# Mutating an antibody Fv against CbpM

The target is the chaperone modulator CbpM from Algoriphagus.

Target sequence: MEEQKLILVETVCTHYQLQFSFIEQLEEVGLISLVRENEVVFISEEKVSDLEKVLRLHEELNVNLEGIDIILNLLNKVGSLQSELDEAKKKLQWYSGEL

Starting Fv: VH: QVQLVQSGAELKKPGASVKLSCKASGYTFTFYYISWVKQATGQGLEWIGEITPLRGTTYYNEKFKGRATLTADKSTSTAYMELRSLRSEDSAVYFCAREDFYTNDVIWGTGTTVTVSS VL: DIQMTQSPSSLSASVGDRVTITCKASDHIFSLLAWYQQKPGQAPRLLISGASTLQTGVPSRFSGSGTGKDYTLTISSLQPEDFATYYCQQTLGRSKTFGGGTKVEIK

All structures here are computed rather than measured, so every effect on binding is a prediction.

## 1. VH F101->Q and VL R94->F

VH F101 lies against target K53, R56, L57 and L75, while VL R94 forms a salt bridge with target E60, close to R56. Replacing both sharply reduces predicted binding. The mutant cannot be placed reliably on CbpM. Losing either the ring or the charge could be responsible.

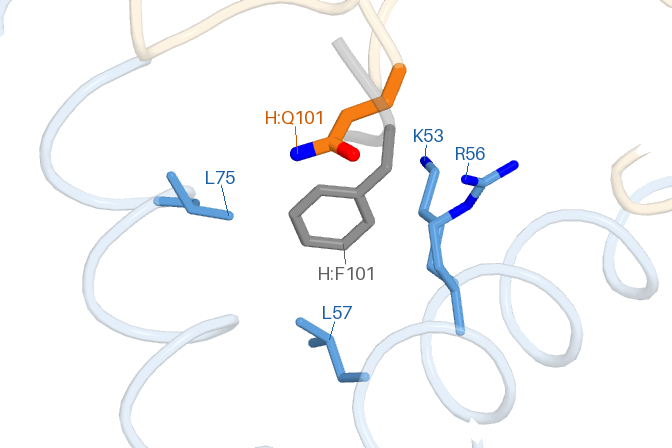
VH F101->Q beside target K53, R56, L57 and L75, with the old side chain gray, the new one orange and target residues blue. The close-ups each come from a single predicted structure, whose polar contacts are dashed; the text counts only contacts that most of the models share.

## 2. VL F30->Y and VL S31->K

VL F30 touches target I7, H15 and V48, and VL S31 makes a backbone hydrogen bond to target E45. The modelled interface improves, and both mutations are carried forward in the best design so far.

The tyrosine keeps the old contacts, reaches E45 and hydrogen-bonds to H15. The lysine rests against E45 without the backbone bond, and VL T67 leaves target K5. The added hydroxyl and a positive charge beside a glutamate may both help, but their effects cannot be separated.

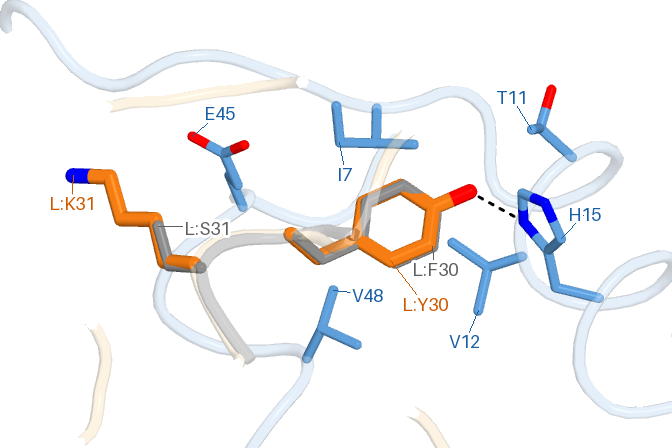
VL F30->Y and S31->K with target I7, H15, E45 and V48.

## 3. VH Y102->F

VH Y102 contacts target K53, L72, L75 and N76. Removing its hydroxyl is predicted to impair binding. Phenylalanine keeps a backbone hydrogen bond to K53 but trades N76 for L57, and neighbouring VH F101 loses L75. The hydroxyl probably helps position both rings by favoring the polar edge of this patch.

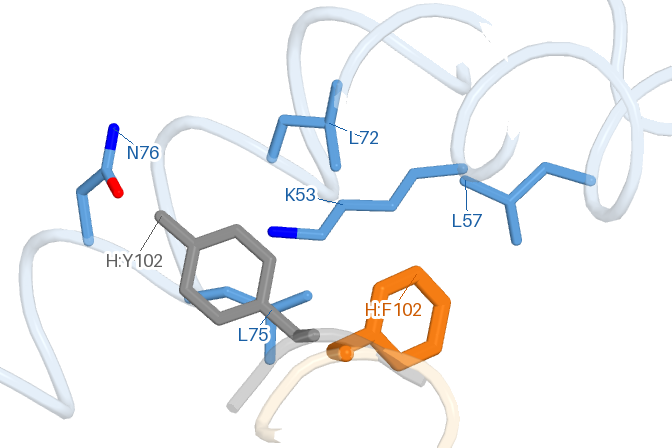
VH Y102->F among target K53, L57, L72, L75 and N76.

## 4. VH E50->T and VH Y59->E

VH E50 pairs with target R56, though it also lies near target E60, which VH Y59 leans on. This mutant is less likely to bind, by the model. Neither new residue holds a contact, and VH T52 loses its hydrogen bond to E60. Those losses apparently outweigh any relief of repulsion at position 50.

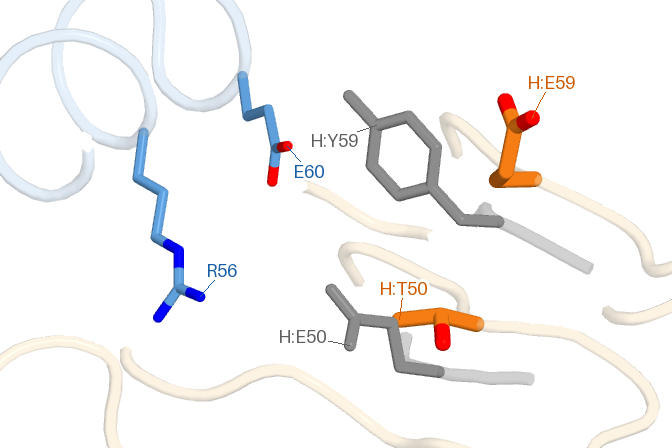
VH E50->T and Y59->E opposite target R56 and E60.

## 5. VL K31->H

VL K31 rests against target E45. With histidine here, predicted binding is reduced. The ring keeps that contact and even adds a hydrogen bond, so the contacts do not explain the result. Lysine's full positive charge may suit this acidic surface better than a mostly neutral histidine.

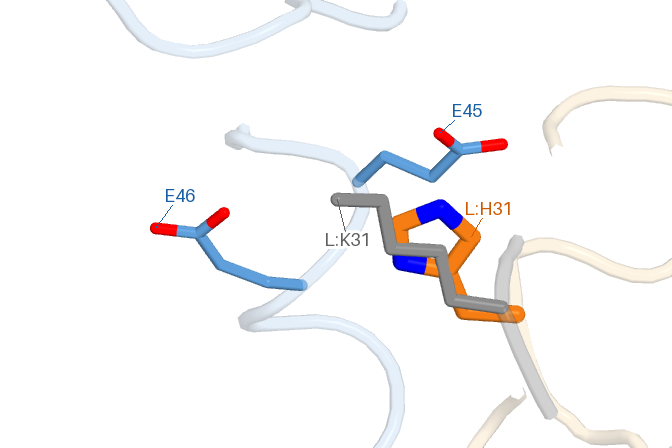
VL K31->H near target E45 and E46.

## 6. VH L54->K and VH Y102->G

VH L54 touches target L61, and VH Y102 spans target K53, L72, L75 and N76. The modelled interface deteriorates badly. The lysine still reaches L61, but glycine only grazes K53 and L75, and VH F101 shifts off those two toward target E60 and L61. The missing ring is the likelier cause, though it is not isolated here.

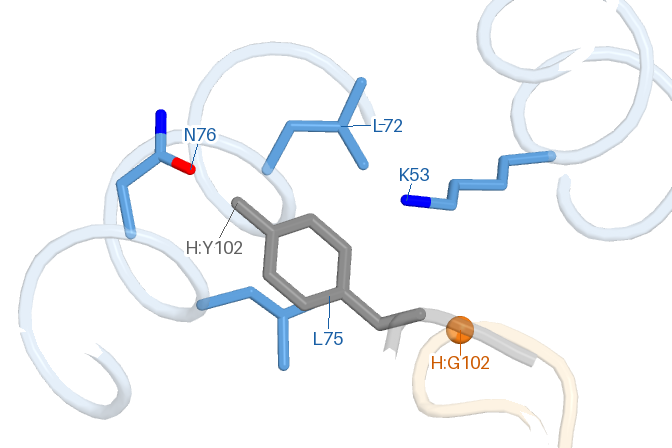
VH Y102->G with target K53, L72, L75 and N76.

## 7. VH F101->W

VH F101 sits among target K53, R56, L57 and L75. Enlarging it to tryptophan is predicted to be roughly neutral, and phenylalanine stays. The indole keeps every partner and adds target L72, suggesting that the site has room for a larger aromatic but gains little from it.

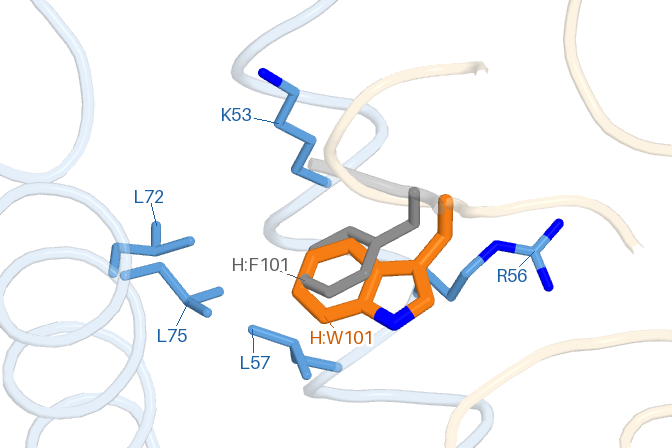
VH F101->W among target K53, R56, L57, L72 and L75.

## 8. VH F101->L

Leucine now replaces the same ring between target K53, R56, L57 and L75. The mutation is predicted to be strongly deleterious. Only the R56 and L57 contacts survive, and VH T52 loses its hydrogen bond to target E60. Since tryptophan is tolerated, the site seems to need aromatic breadth as well as hydrophobicity.

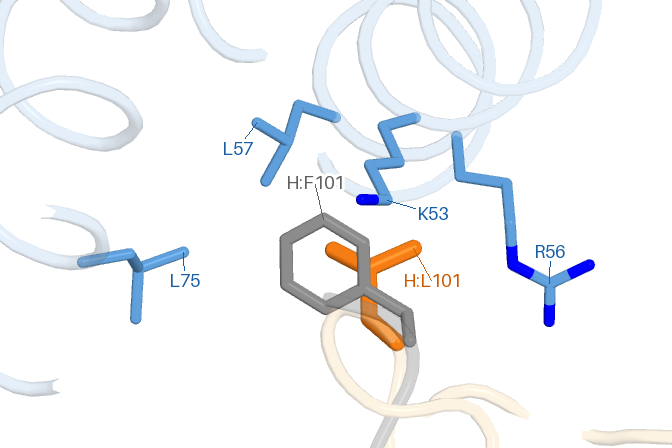
VH F101->L with target K53, R56, L57 and L75.

## 9. VH Y33->H

VH Y33, in CDR-H1, lies against target R56. Predicted binding is essentially unchanged with histidine, which is not kept. The smaller ring only brushes R56, suggesting that tyrosine's contact brings little net benefit.

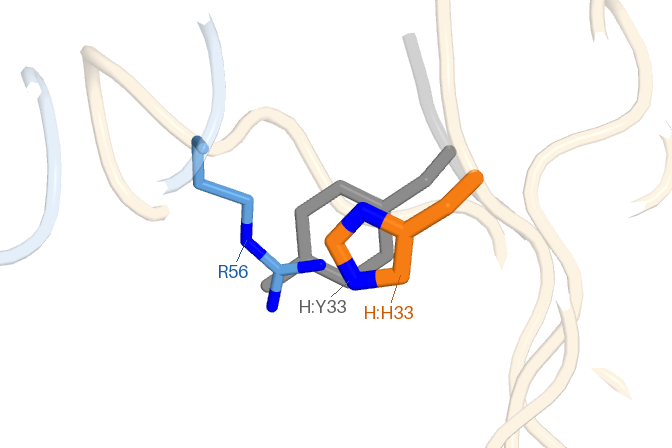
VH Y33->H beside target R56.

## 10. VH T57->Y and VH Y102->L

VH T57 skims target E60, while VH Y102 covers target K53, L72, L75 and N76. By the model, this mutant is much less likely to bind. The new tyrosine just reaches target E59, and the leucine touches only target L57 and L75. VH F101 swaps L75 for target L61, which VH R55 releases. Losing the ring at 102 may unsettle CDR-H3, although bulk at 57 could contribute.

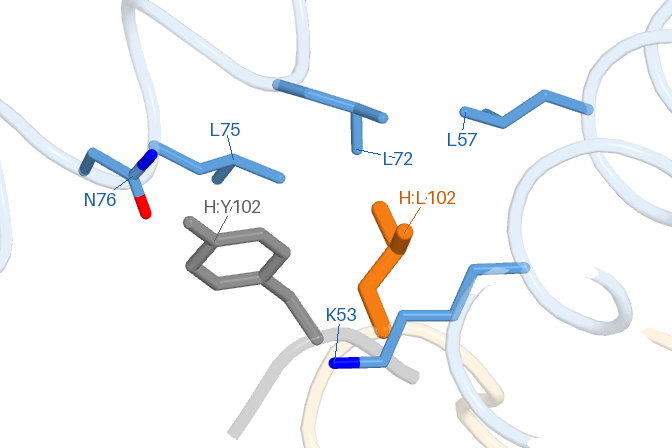
VH Y102->L among target K53, L57, L72, L75 and N76.

## 11. VH L54->F and VH F101->L

VH L54 meets target L61, and VH F101 meets target K53, R56, L57 and L75. Predicted binding is greatly reduced, and no dependable arrangement of the complex emerges. Leucine at 101 is already costly alone and could account for this, leaving the effect of phenylalanine at 54 unknown.

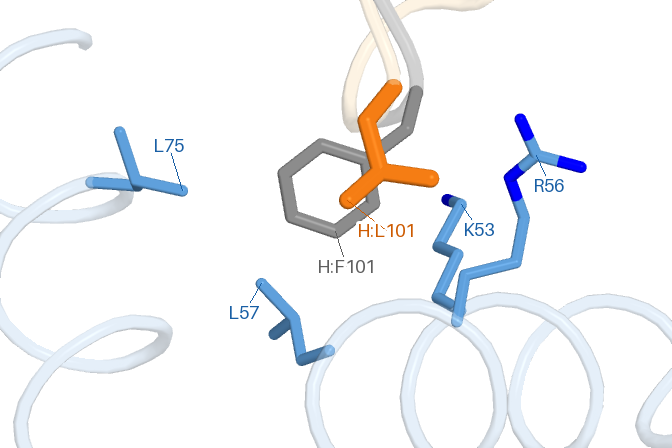
VH F101->L facing target K53, R56, L57 and L75.

## 12. VH T103->S and VL L32->H

VH T103 has no persistent target contact, whereas VL L32 sits against target S49 and E52. The pair is predicted to impair binding severely, leaving the complex too uncertain to read contacts from. Histidine may fit poorly in the leucine's space, but an indirect effect of serine on CDR-H3 is also possible.

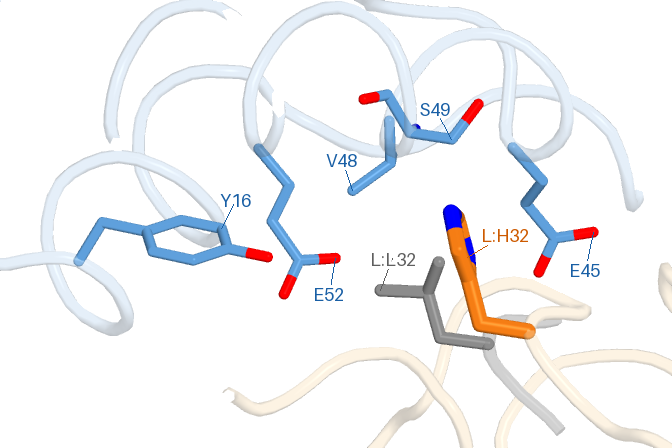
VL L32->H near target Y16, V48, S49 and E52.

## 13. VH F101->G and VL H28->T

VH F101 occupies the patch formed by target K53, R56, L57 and L75, while VL H28 lightly touches target K5 and H15. The modelled interface deteriorates sharply. Glycine scarcely reaches K53 and R56, and threonine grazes target E45. Nearby, VH Y102 moves from target L72 to L57, and CDR-H2 contacts rearrange. The vacant aromatic site is the probable cause, though the threonine is not tested alone.

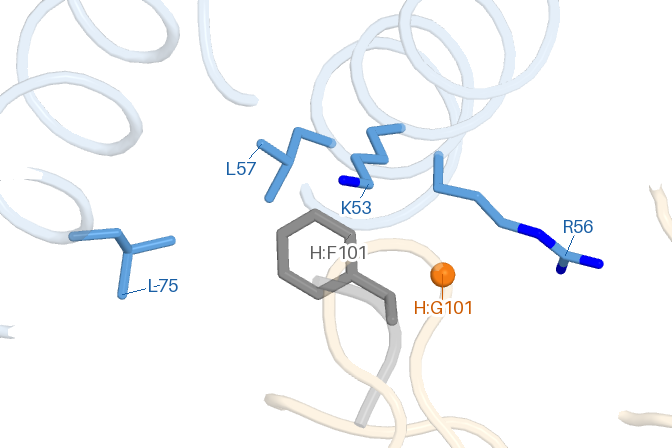
VH F101->G with target K53, R56, L57 and L75.

## 14. VH Y33->F

This mutation removes the hydroxyl from the ring lying against target R56. It is predicted to be beneficial and joins the best design so far. Phenylalanine keeps R56 and gains target L61. In addition, VH E99 forms a salt bridge with R56, and VH F101 reaches target L72. A wholly apolar ring may settle beside L61 more readily than tyrosine or histidine, drawing its neighbours closer.

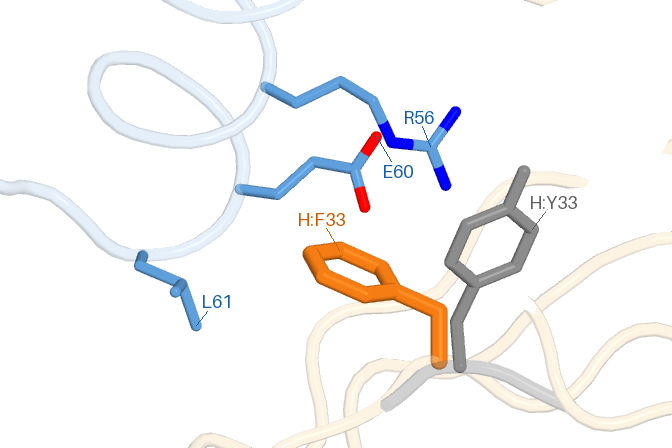
VH Y33->F beside target R56, E60 and L61.

## 15. VL Y30->V and VL G93->R

VL Y30 contacts target I7 and V48 and hydrogen-bonds to H15, while the VL G93 backbone bonds to target E52. Together these mutations are predicted to be highly deleterious, and the model finds no convincing placement. Valine lacks tyrosine's reach and hydroxyl, and arginine may crowd a close backbone approach. Either could explain the loss.

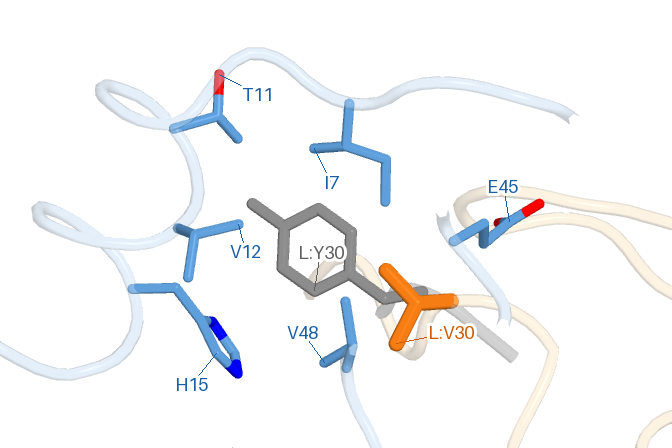
VL Y30->V with target I7, H15, E45 and V48.

## 16. VH E99->Q

VH E99 now forms a salt bridge with target R56. Swapping it for glutamine is predicted to impair binding. The amide makes no lasting contact, and VH F101 loses target L72. Because the side chains are similar in size, the charge is probably what matters.

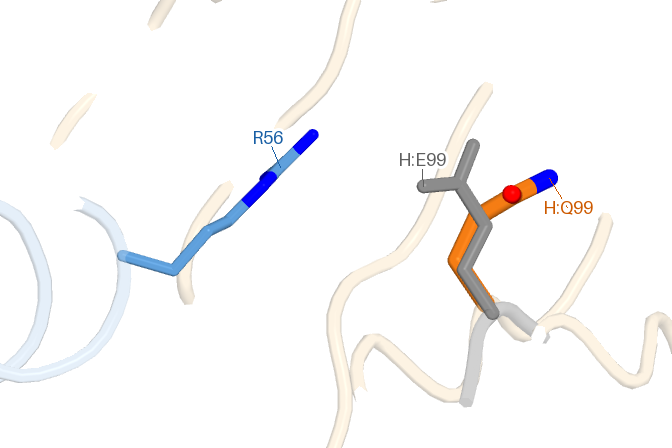
VH E99->Q opposite target R56.

## 17. VL D27->S

VL D27 hydrogen-bonds to target H15. With serine, the modelled interface deteriorates. The new side chain finds no stable partner on CbpM, presumably because it is too short to maintain the bond.

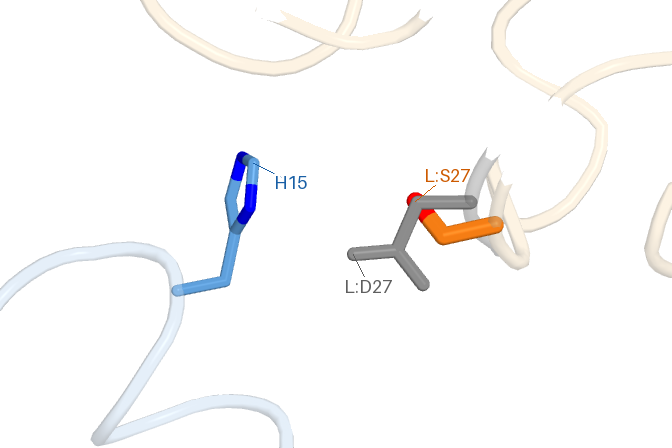
VL D27->S near target H15.

## What CbpM wants from a binder

The best design overall carries VH Y33->F, VL F30->Y and VL S31->K. It is predicted to bind better than the starting Fv, with moderate confidence in the modelled interface.

Final Fv: VH: QVQLVQSGAELKKPGASVKLSCKASGYTFTFYFISWVKQATGQGLEWIGEITPLRGTTYYNEKFKGRATLTADKSTSTAYMELRSLRSEDSAVYFCAREDFYTNDVIWGTGTTVTVSS VL: DIQMTQSPSSLSASVGDRVTITCKASDHIYKLLAWYQQKPGQAPRLLISGASTLQTGVPSRFSGSGTGKDYTLTISSLQPEDFATYYCQQTLGRSKTFGGGTKVEIK

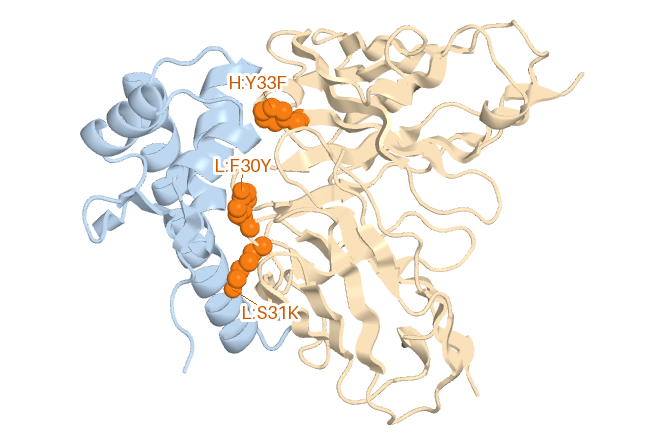
The final complex, with CbpM pale blue, the Fv pale orange and side chains that differ from the start as orange spheres.

The predictions favor aromatic rings over the helical surface around target K53, L57, L72 and L75: phenylalanine or tryptophan at VH 101, and tyrosine at VH 102. Around target R56, they favor phenylalanine at VH 33, which also reaches L61, and glutamate at VH 99. The salt bridges from VH E50 to R56 and from VL R94 to target E60 look worth keeping, although neither residue is mutated alone.

Near target H15, the preferred residues are VL Y30 and D27, both hydrogen-bonded to it. Lysine is favored at VL 31 and forms a salt bridge with target E46 in the final model. Paired mutations also argue, less directly, for retaining VL L32 and G93.

The changes to avoid, by the model, are small or aliphatic residues at VH 101 and 102, loss of the VH Y102 hydroxyl, removal of the negative charges facing target R56, and shorter side chains facing target H15.